A phenylalanine stands out from a long helix of the target, a GSKIP domain-containing protein from Bdelloidea. Leucines follow it along the same face, with charged and polar side chains on either side. The binder is a three-helix miniprotein of 75 residues. Every structure here is predicted, and every effect on binding comes from a model's assessment of the interface, with nothing measured.

Target sequence: MNERSGEQGDFLAEAQLAINDVGDGIVAEKNLSKRLNNPDDMSTGYINIKSNSNKEYCIELSLKGYRIVGYHFDDNNQPSNIYYESLQALLTNESKSYVNSFAESLQQKLFATKHQLEQDQDNDDDDDDDKDHNSNSDKQNKE

Starting binder: MSGKKQERLIKKVLEQADKVEKFSKSPGYDKKEMIKLLKKLKKLLKELEKVANEELRKSLKRFRKFVDKLIKMLQ

Computed backbone of the complex, before any changes:
């Protein structure tokens, strides 16, 4: 679902959309705070994030943006004065574990690609097969 | 603002990397198309480097060099 940032006053819905954009494998847990959110007051939304290092954050979304308000789920007793434009901007600046998890995910995908390419090169070096599997992969690599 | 641009680029980088991986597993994939997908990933990594903090930027530079190596393997 596309964001509704132009519709002021439904920050609870916007908070849910932001949570949906954080990949499950990038953080250990993500949810809307049932304790802090008031469905009759859409001027704020509260998000709980647990990083893969098990550090917890409670994050407030309002017209001013995203900020940490606590370091446990459902905790708004330590509000920060630092606001971010997005949940991911907050996490990349405040959670080293989030940055590491992003890097690990990207590395996994690139290593899987590399292994696939290495298998294709190994197959091209075996010329005993009557079936022509690929033309010379060195020629295709140069295209 | 830079925060929303960074968020969008992080998402695009992961999506493009996933697309590259999935395409590499397709039987008889077109190496020209694979190079095109890798070059797009490299461009997205460069864009994200411009808005990332120092720690993330160091990782992105390493990944960009890795992508160059993958392109070289296909050439």
């Amino acid at each position: 679902m596309n964001e509704r940032s132009g519709e002021q006053g439904d920050f609870l819905a916007e908070a849910q959309l932001a949570i949906n954009d954080v990949g499950d494998g990038i953080v250990a847990e993500k949810n809307l705070s049932k304790r802090l959110n008031n469905p009759d007051d859409m001027s704020t939304g509260y998000i709980n994030i647990k990083s893969n290092s098990n550090k917890e954050y409670c994050i407030e979304l309002s017209l001013k943006g995203y900020r940490i308000v606590g370091y446990h789920f459902d905790d708004n007793n330590q509000p920060s004065n630092i606001y971010y434009e997005s949940l991911q901007a907050l996490l990349t600046n405040e959670s080293k574990s989030y940055v590491n998890s992003f890097a690990e995910s990207l590395q996994q995908k690139l290593f899987a690609t590399k292994h696939q390419l290495e298998q294709d090169q190994d197959n091209d070096d075996d010329d005993d097969d009557d079936k022509d599997h690929n033309s010379n992969s060195d020629k295709q690599n140069k295209e | 603002m830079s925060g929303k641009k960074q968020e969008r680029l992080i998402k695009k980088v992961l999506e493009q990397a996933d697309k590259v991986e999935k395409f590499s597993k397709s039987p008889g994939y077109d190496k020209k198309e694979m190079i095109k997908l890798l070059k797009k990933l490299k461009k997205l990594l460069k864009e994200l480097e411009k808005v990332a903090n120092e720690e993330l930027r160091k990782s992105l530079k390493r990944f960009r060099k890795f992508v160059d190596k993958l392109i070289k393997m296909l050439q």

Residue numbers above 75 belong to the target, and lower ones to the binder unless stated otherwise. The phenylalanine is F102, surrounded at the start by the binder's I10, V13 and L14 from helix 1 and L56 from helix 3. These helices run along the target toward L110 and L117. Each design is made from the current lead, the best so far, and compared with it. The starting binder holds that place first.

The first design combines V13W in helix 1 with R62K in helix 3, and is predicted to bind far worse. V13 fits against the target's F102 and L106, while R62 only grazes Q107. The variant cannot be placed reliably on the target, so its contacts are unknown. Tryptophan may be too large for the space valine fills, although the swaps are not tested apart.

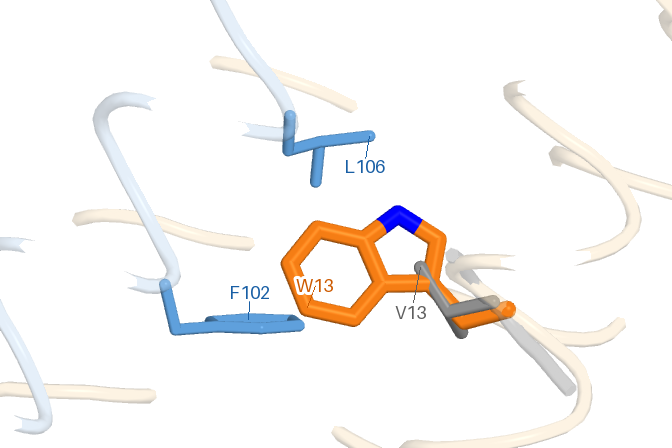
V13W beside target F102 and L106, with the variant overlaid on the earlier pose, the old side chain gray, the new one orange and target residues blue. Here and below, any dashes link polar atoms that lie close in one sampled model; a bond that most other predictions lack is treated as absent in the text.

With E7V and F66D, computed binding goes down sharply, and no dependable complex emerges. E7 in helix 1 lies against S86 and Q88, near the like charge of the target's D21. F66 in helix 3 covers L110, F111 and K114. Burying aspartate against such a largely nonpolar patch would cost it its water, probably outweighing any relief of repulsion at position 7.

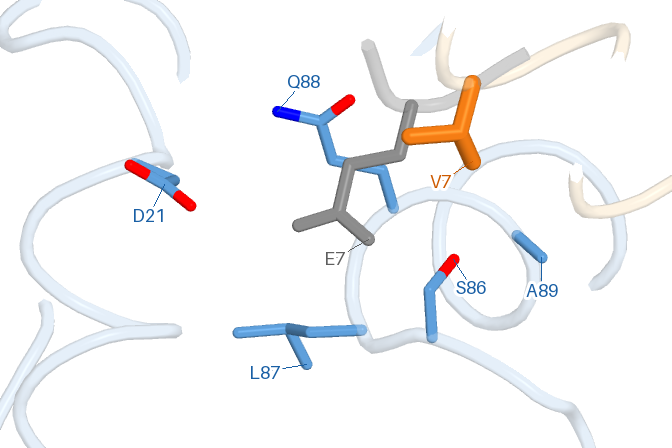
E7V with target D21, S86, L87, Q88 and A89.

K25R and F66L together are predicted to be harmless but no improvement, so the lead stays. Arginine rests on Q116 as lysine did. Leucine keeps the contact with L110 while giving up F111 and K114, which suggests that position 66 needs a hydrophobic side chain more than an aromatic ring.

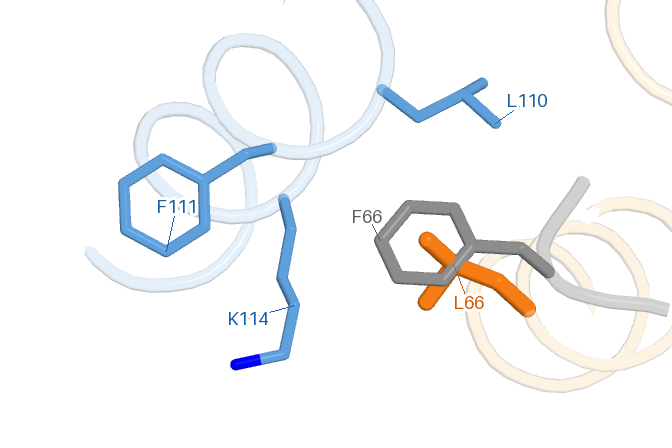
F66L with target L110, F111 and K114.

Pairing S2A with L56N is predicted to be very harmful. S2, at the start of helix 1, hardly reaches E85, whereas L56 sits against V99 and F102. The model finds no convincing placement for the variant. Asparagine is close to leucine in size, so a likely difficulty is its polar amide, which these target side chains cannot hydrogen bond to.

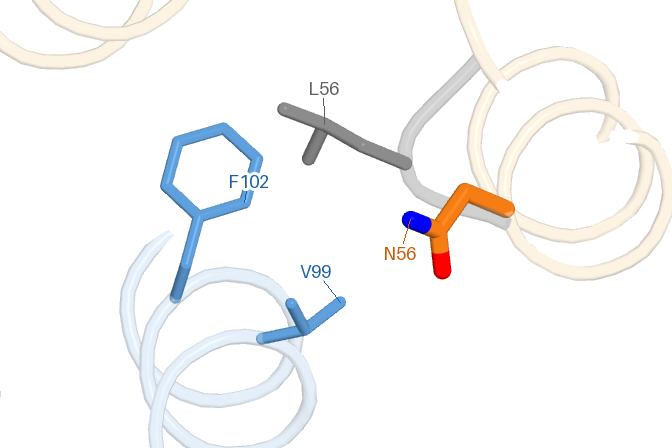
L56N with target V99 and F102.

A design carrying V20P and L70V is predicted to bind much worse, and its position on the target is uncertain. In the lead, V20 meets T113, and L70 spans T113, K114 and L117. Proline could disrupt helix 1, while valine shortens the reach of helix 3. Either might be enough.

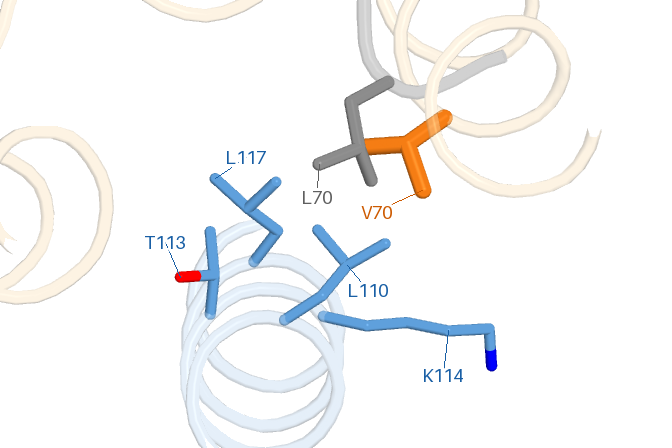
L70V with target L110, T113, K114 and L117.

Computed binding falls steeply with A17V and K25H, both in helix 1. A17 lies against K109 and K25 against Q116, but there is no trustworthy new pose for comparison. Valine branches close to the backbone and may crowd a spot that suits alanine, and histidine lacks lysine's long, flexible chain.

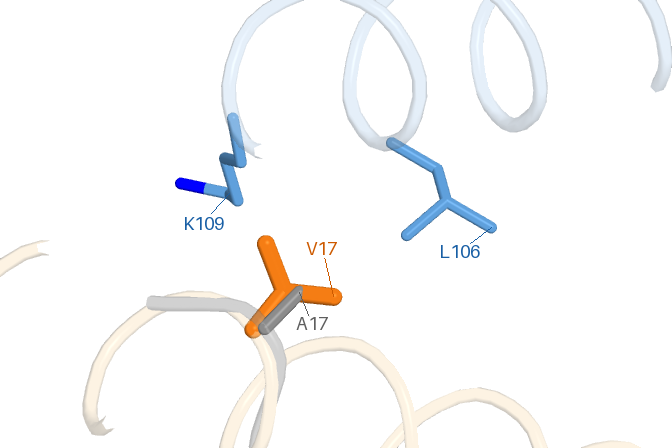
A17V near target L106 and K109, with the variant overlaid on the earlier pose.

The swaps S24M and M73H are predicted to be strongly harmful, again leaving the complex unresolved. S24 in helix 1 sits against Q116. M73 in helix 3 lies across K114, L117 and E118, and has a backbone hydrogen bond to Q121. Added bulk at 24 or a rigid, more polar ring at 73 could spoil the fit at this end.

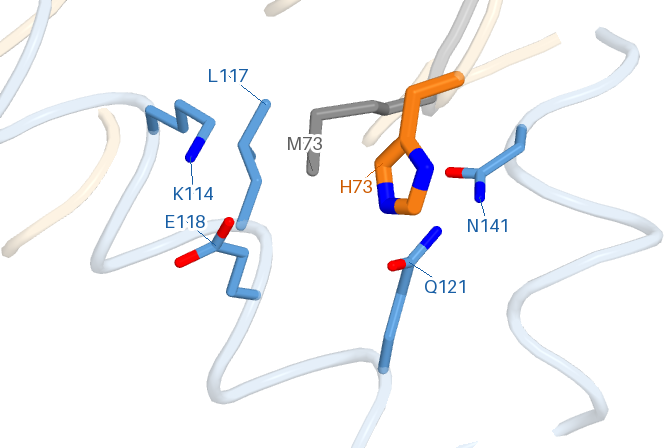
M73H near target K114, L117, E118 and Q121, with the variant overlaid on the earlier pose.

With Y29R and F63S, computed binding goes up. In the loop after helix 1, Y29 touched L117 and hydrogen bonded to D120; arginine gives up L117 and forms a salt bridge with D120. In helix 3, F63 covered A103, L106, Q107 and L110, whereas serine meets only L106. Elsewhere, G3 gains a backbone hydrogen bond to E85, S24 reaches T113, and M34 reaches L117. The charge pair may help, or removing the large ring may let the helices settle closer. Both swaps carry forward in the current lead.

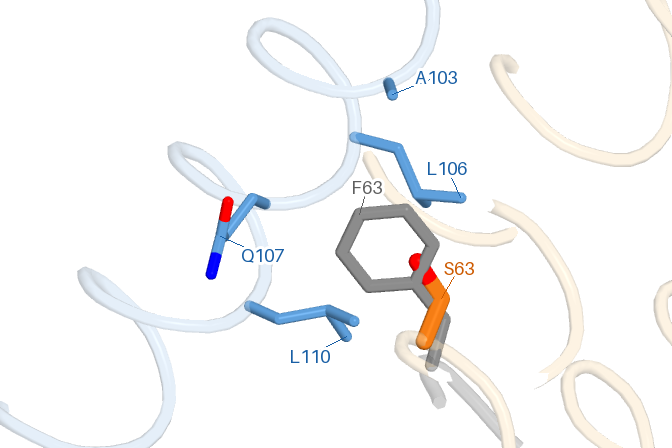
F63S with target A103, L106, Q107 and L110.

Adding A17Q and L74M gives a design predicted to bind worse. Glutamine extends beyond K109 to L106 and L110, and methionine keeps leucine's contact with L117. Although some contacts appear elsewhere, D18 loses its salt bridge to K109, E21 leaves A112, and E7 leaves S86. As with valine, a larger residue at 17 may displace helix 1.

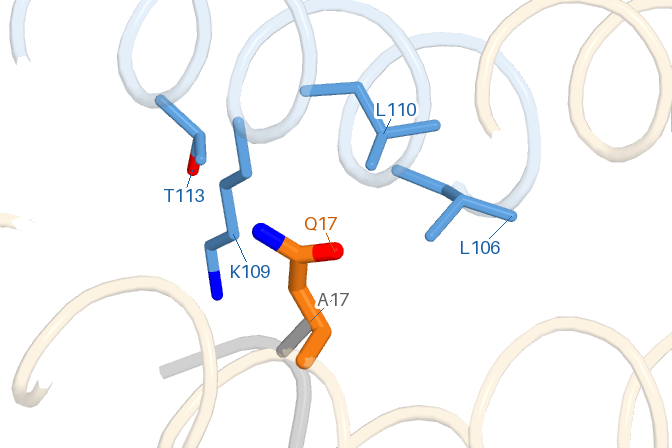
A17Q with target L106, K109, L110 and T113.

S63D with L74V is predicted to be harmful. Aspartate touches L110 as well as L106, and valine still meets L117, so no lost contact explains the result. A carboxylate beside the target's leucines is a plausible cost, as is valine's weaker tendency to form a helix.

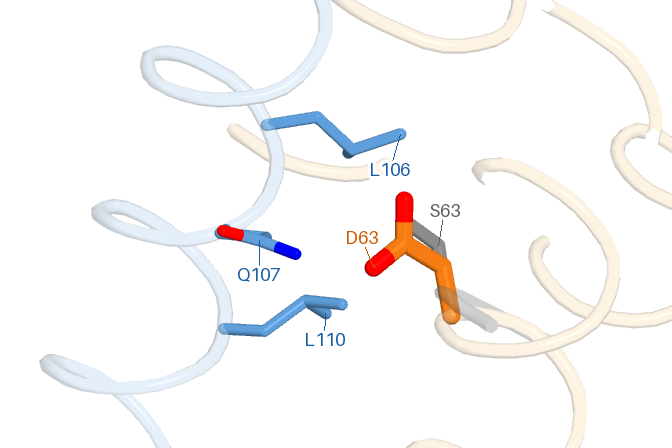
S63D with target L106, Q107 and L110.

When S24R accompanies L70F, computed binding drops a long way, and the binder shifts. Arginine loses serine's contacts with T113 and Q116 and only brushes A112. Phenylalanine rests on L117, away from T113 and K114, where the lead's leucine sits. K25 also leaves Q116, and M34 leaves L117. Both swaps add bulk around T113, where there seems to be little room.

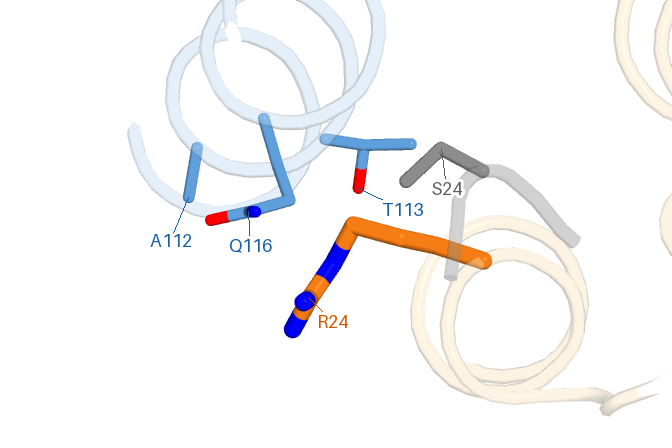
S24R with target A112, T113 and Q116.

The design with E21D and L41I is predicted to bind far worse. The binder's E21 lies against A112, but the shorter aspartate scarcely reaches it or K109. Position 41, in helix 2, stays at the margin of L110 either way. The bond from G3 to E85 disappears, as do the contacts of M34 with L117 and L60 with F102. These scattered changes do not fully explain so large a drop.

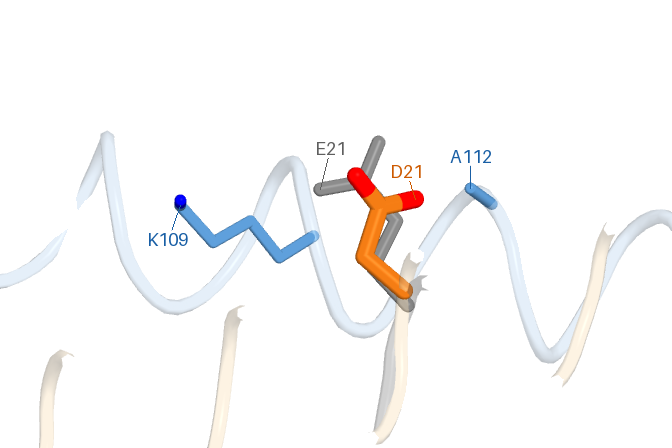
The binder's E21D near target K109 and A112, with the old binder overlaid on the new pose.

G3H and L14S send computed binding down. Histidine hydrogen bonds to N93 in place of glycine's backbone bond to E85, and serine retains little of leucine's contact with F102. V13 and L48 now touch that ring, but Q6 loses its hydrogen bond to T92. Either the missing leucine or a disturbed start to helix 1 could be responsible.

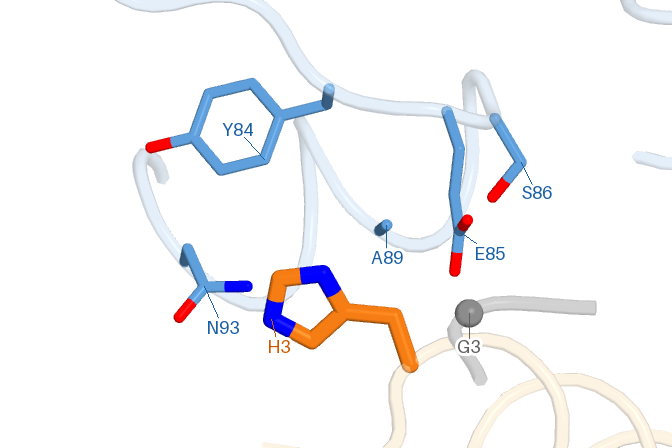
G3H with target Y84, E85, S86, A89 and N93.

Making E55K and L70R in helix 3 is predicted to be highly harmful, and the binder moves on the target. Position 55 stays against K96, now with a like charge. Arginine at 70 gives up leucine's seat on T113 and K114 and only grazes T113 and H115. V20 also leaves T113, F66 leaves K114, and the salt bridge from R29 to D120 breaks. A long, positive side chain probably fits poorly beside K114, though repulsion at K96 may contribute.

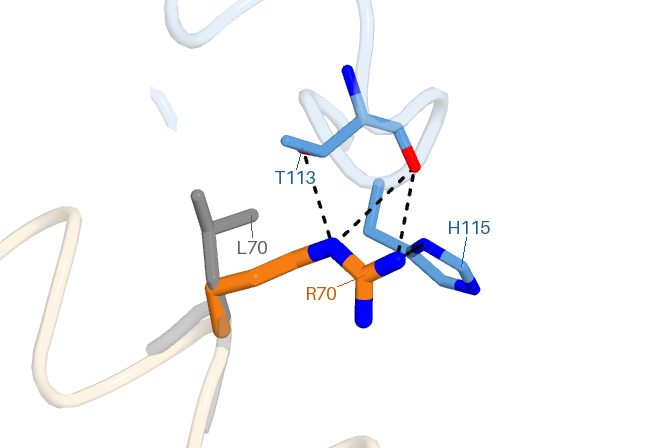
L70R near target T113 and H115, with the old binder overlaid on the new pose.

The combination of G3A and D18V is also predicted to bind worse. Alanine loses the bond to E85 and only skims A89 and N93. Q6 again parts from T92, hinting that even a methyl group at position 3 alters the local fit. Valine at 18 still touches K109 but cannot pair with its charge, a second possible cost.

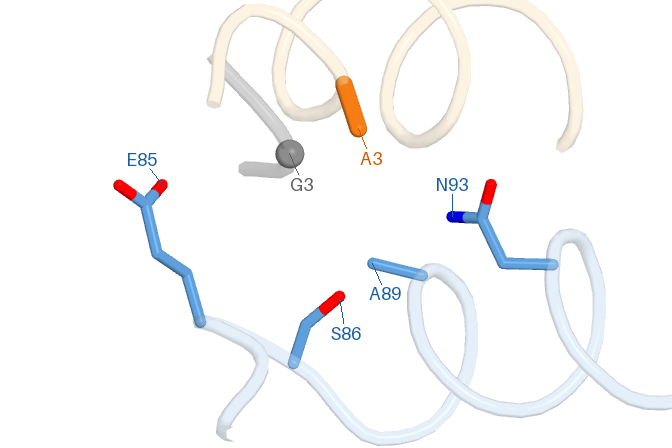
G3A with target E85, S86, A89 and N93.

A design with I10M and L56F is predicted to bind better. Methionine keeps isoleucine's contacts with Q88 and F102, phenylalanine keeps leucine's with V99 and F102, and both now reach T92. S2 gains a backbone hydrogen bond to E85, V13 meets F102 and L14 meets L106, while L60 leaves F102. The new side chains appear to fill the space between T92 and F102 more completely. Both join the current lead.

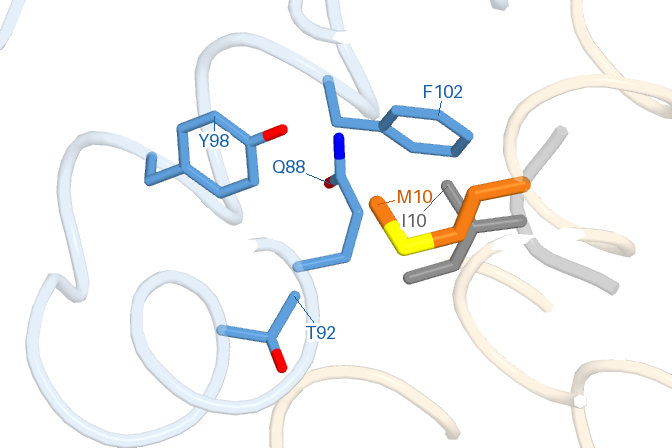
I10M with target Q88, T92, Y98 and F102.

Computed binding goes down with S2V and D18E. Positions 2 and 3 both lose their backbone bonds to E85, and glutamate at 18 makes little contact with K109, where aspartate formed a salt bridge. Either loss could loosen helix 1.

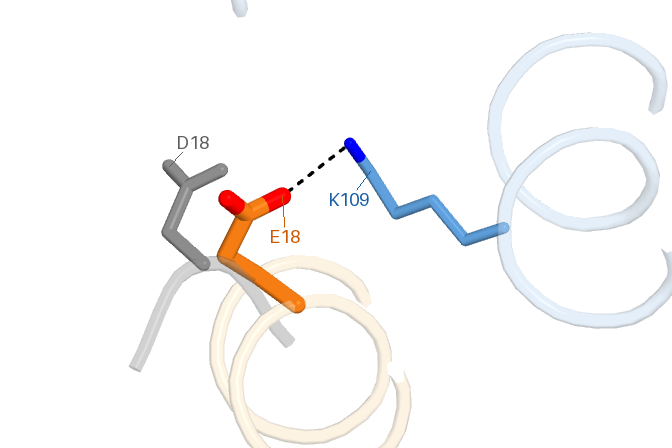
D18E with target K109.

S2V paired with K25Q is predicted to be harmful too. This time valine keeps the backbone bond to E85, and glutamine rests on Q116 as lysine did, so the contacts do not explain the drop. Suspicion falls on the shared S2V, since serine generally suits the start of a helix better than valine.

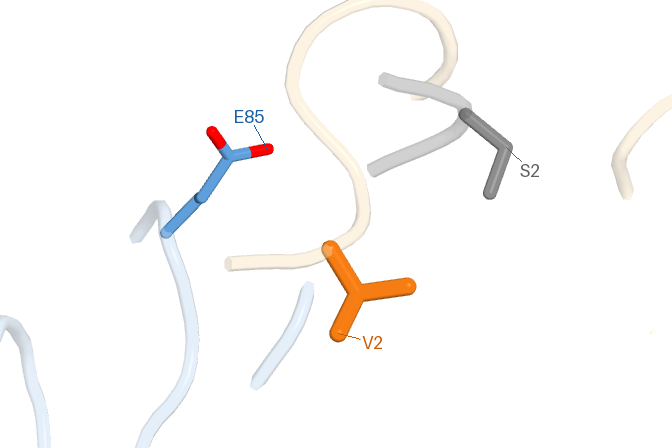
S2V near target E85, with the old binder overlaid on the new pose.

With D18E and F56L, computed binding is about unchanged, and the current lead stays. Glutamate touches K109 without a salt bridge, and leucine keeps V99 and F102 but loses T92. Neither that salt bridge nor the ring at 56 seems essential. This hints that I10M matters more than L56F, and S2V more than D18E, though none is tested alone.

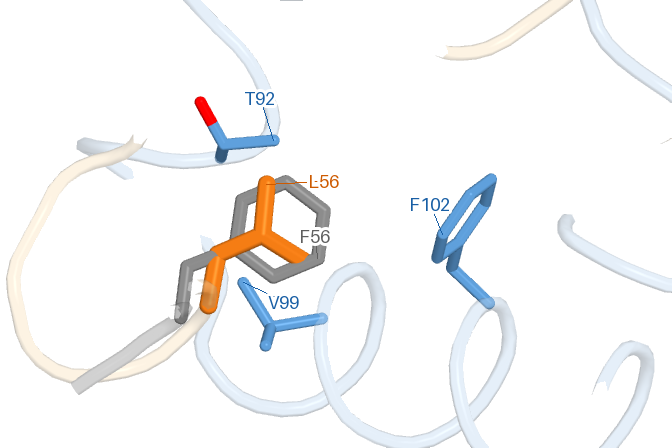
F56L near target T92, V99 and F102, with the old binder overlaid on the new pose.

The best design overall carries I10M, Y29R, L56F and F63S. It is predicted to bind far better than the starting binder, and its interface is modelled with confidence.

Final binder: MSGKKQERLMKKVLEQADKVEKFSKSPGRDKKEMIKLLKKLKKLLKELEKVANEEFRKSLKRSRKFVDKLIKMLQ

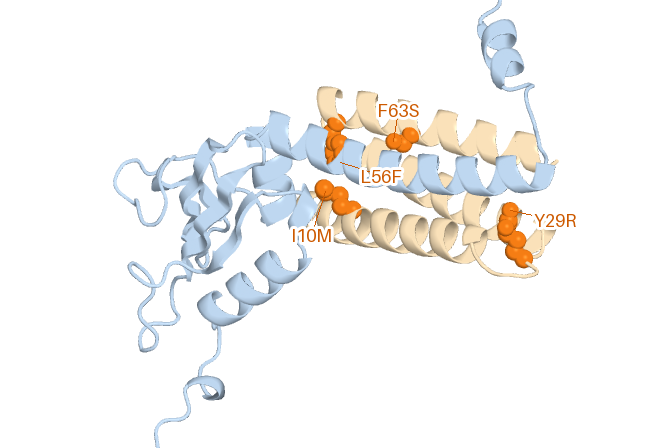
The final complex, with the target pale blue, the binder pale orange and the side chains that differ from the start shown as orange spheres.

For this target, the predictions favor a closely fitted hydrophobic strip along two binder helices. M10, V13, L14 and phenylalanine or leucine at 56 surround the target's F102. Farther along, phenylalanine or leucine at 66 and V67 cover L110, while L70, M73 and L74 gather around L117. Small residues are favored at 3, 17 and 24, and serine is enough at 63. Polar contacts hold the ends, with the backbone of S2 and G3 bonded to E85 and R29 paired with D120. Between them, the favored designs keep an acidic residue at 18 beside K109 and glutamate at 21 against A112.

Because the swaps come in pairs, the cautions are inferences. The predictions argue against charged or polar replacements at 14, 56, 66, 70 and 73, added bulk at 3, 13, 17 and 24, valine at 2, and proline within helix 1. Position 70 looks especially demanding: designs that put a smaller, an aromatic or a charged side chain in place of its leucine are all predicted to bind far worse.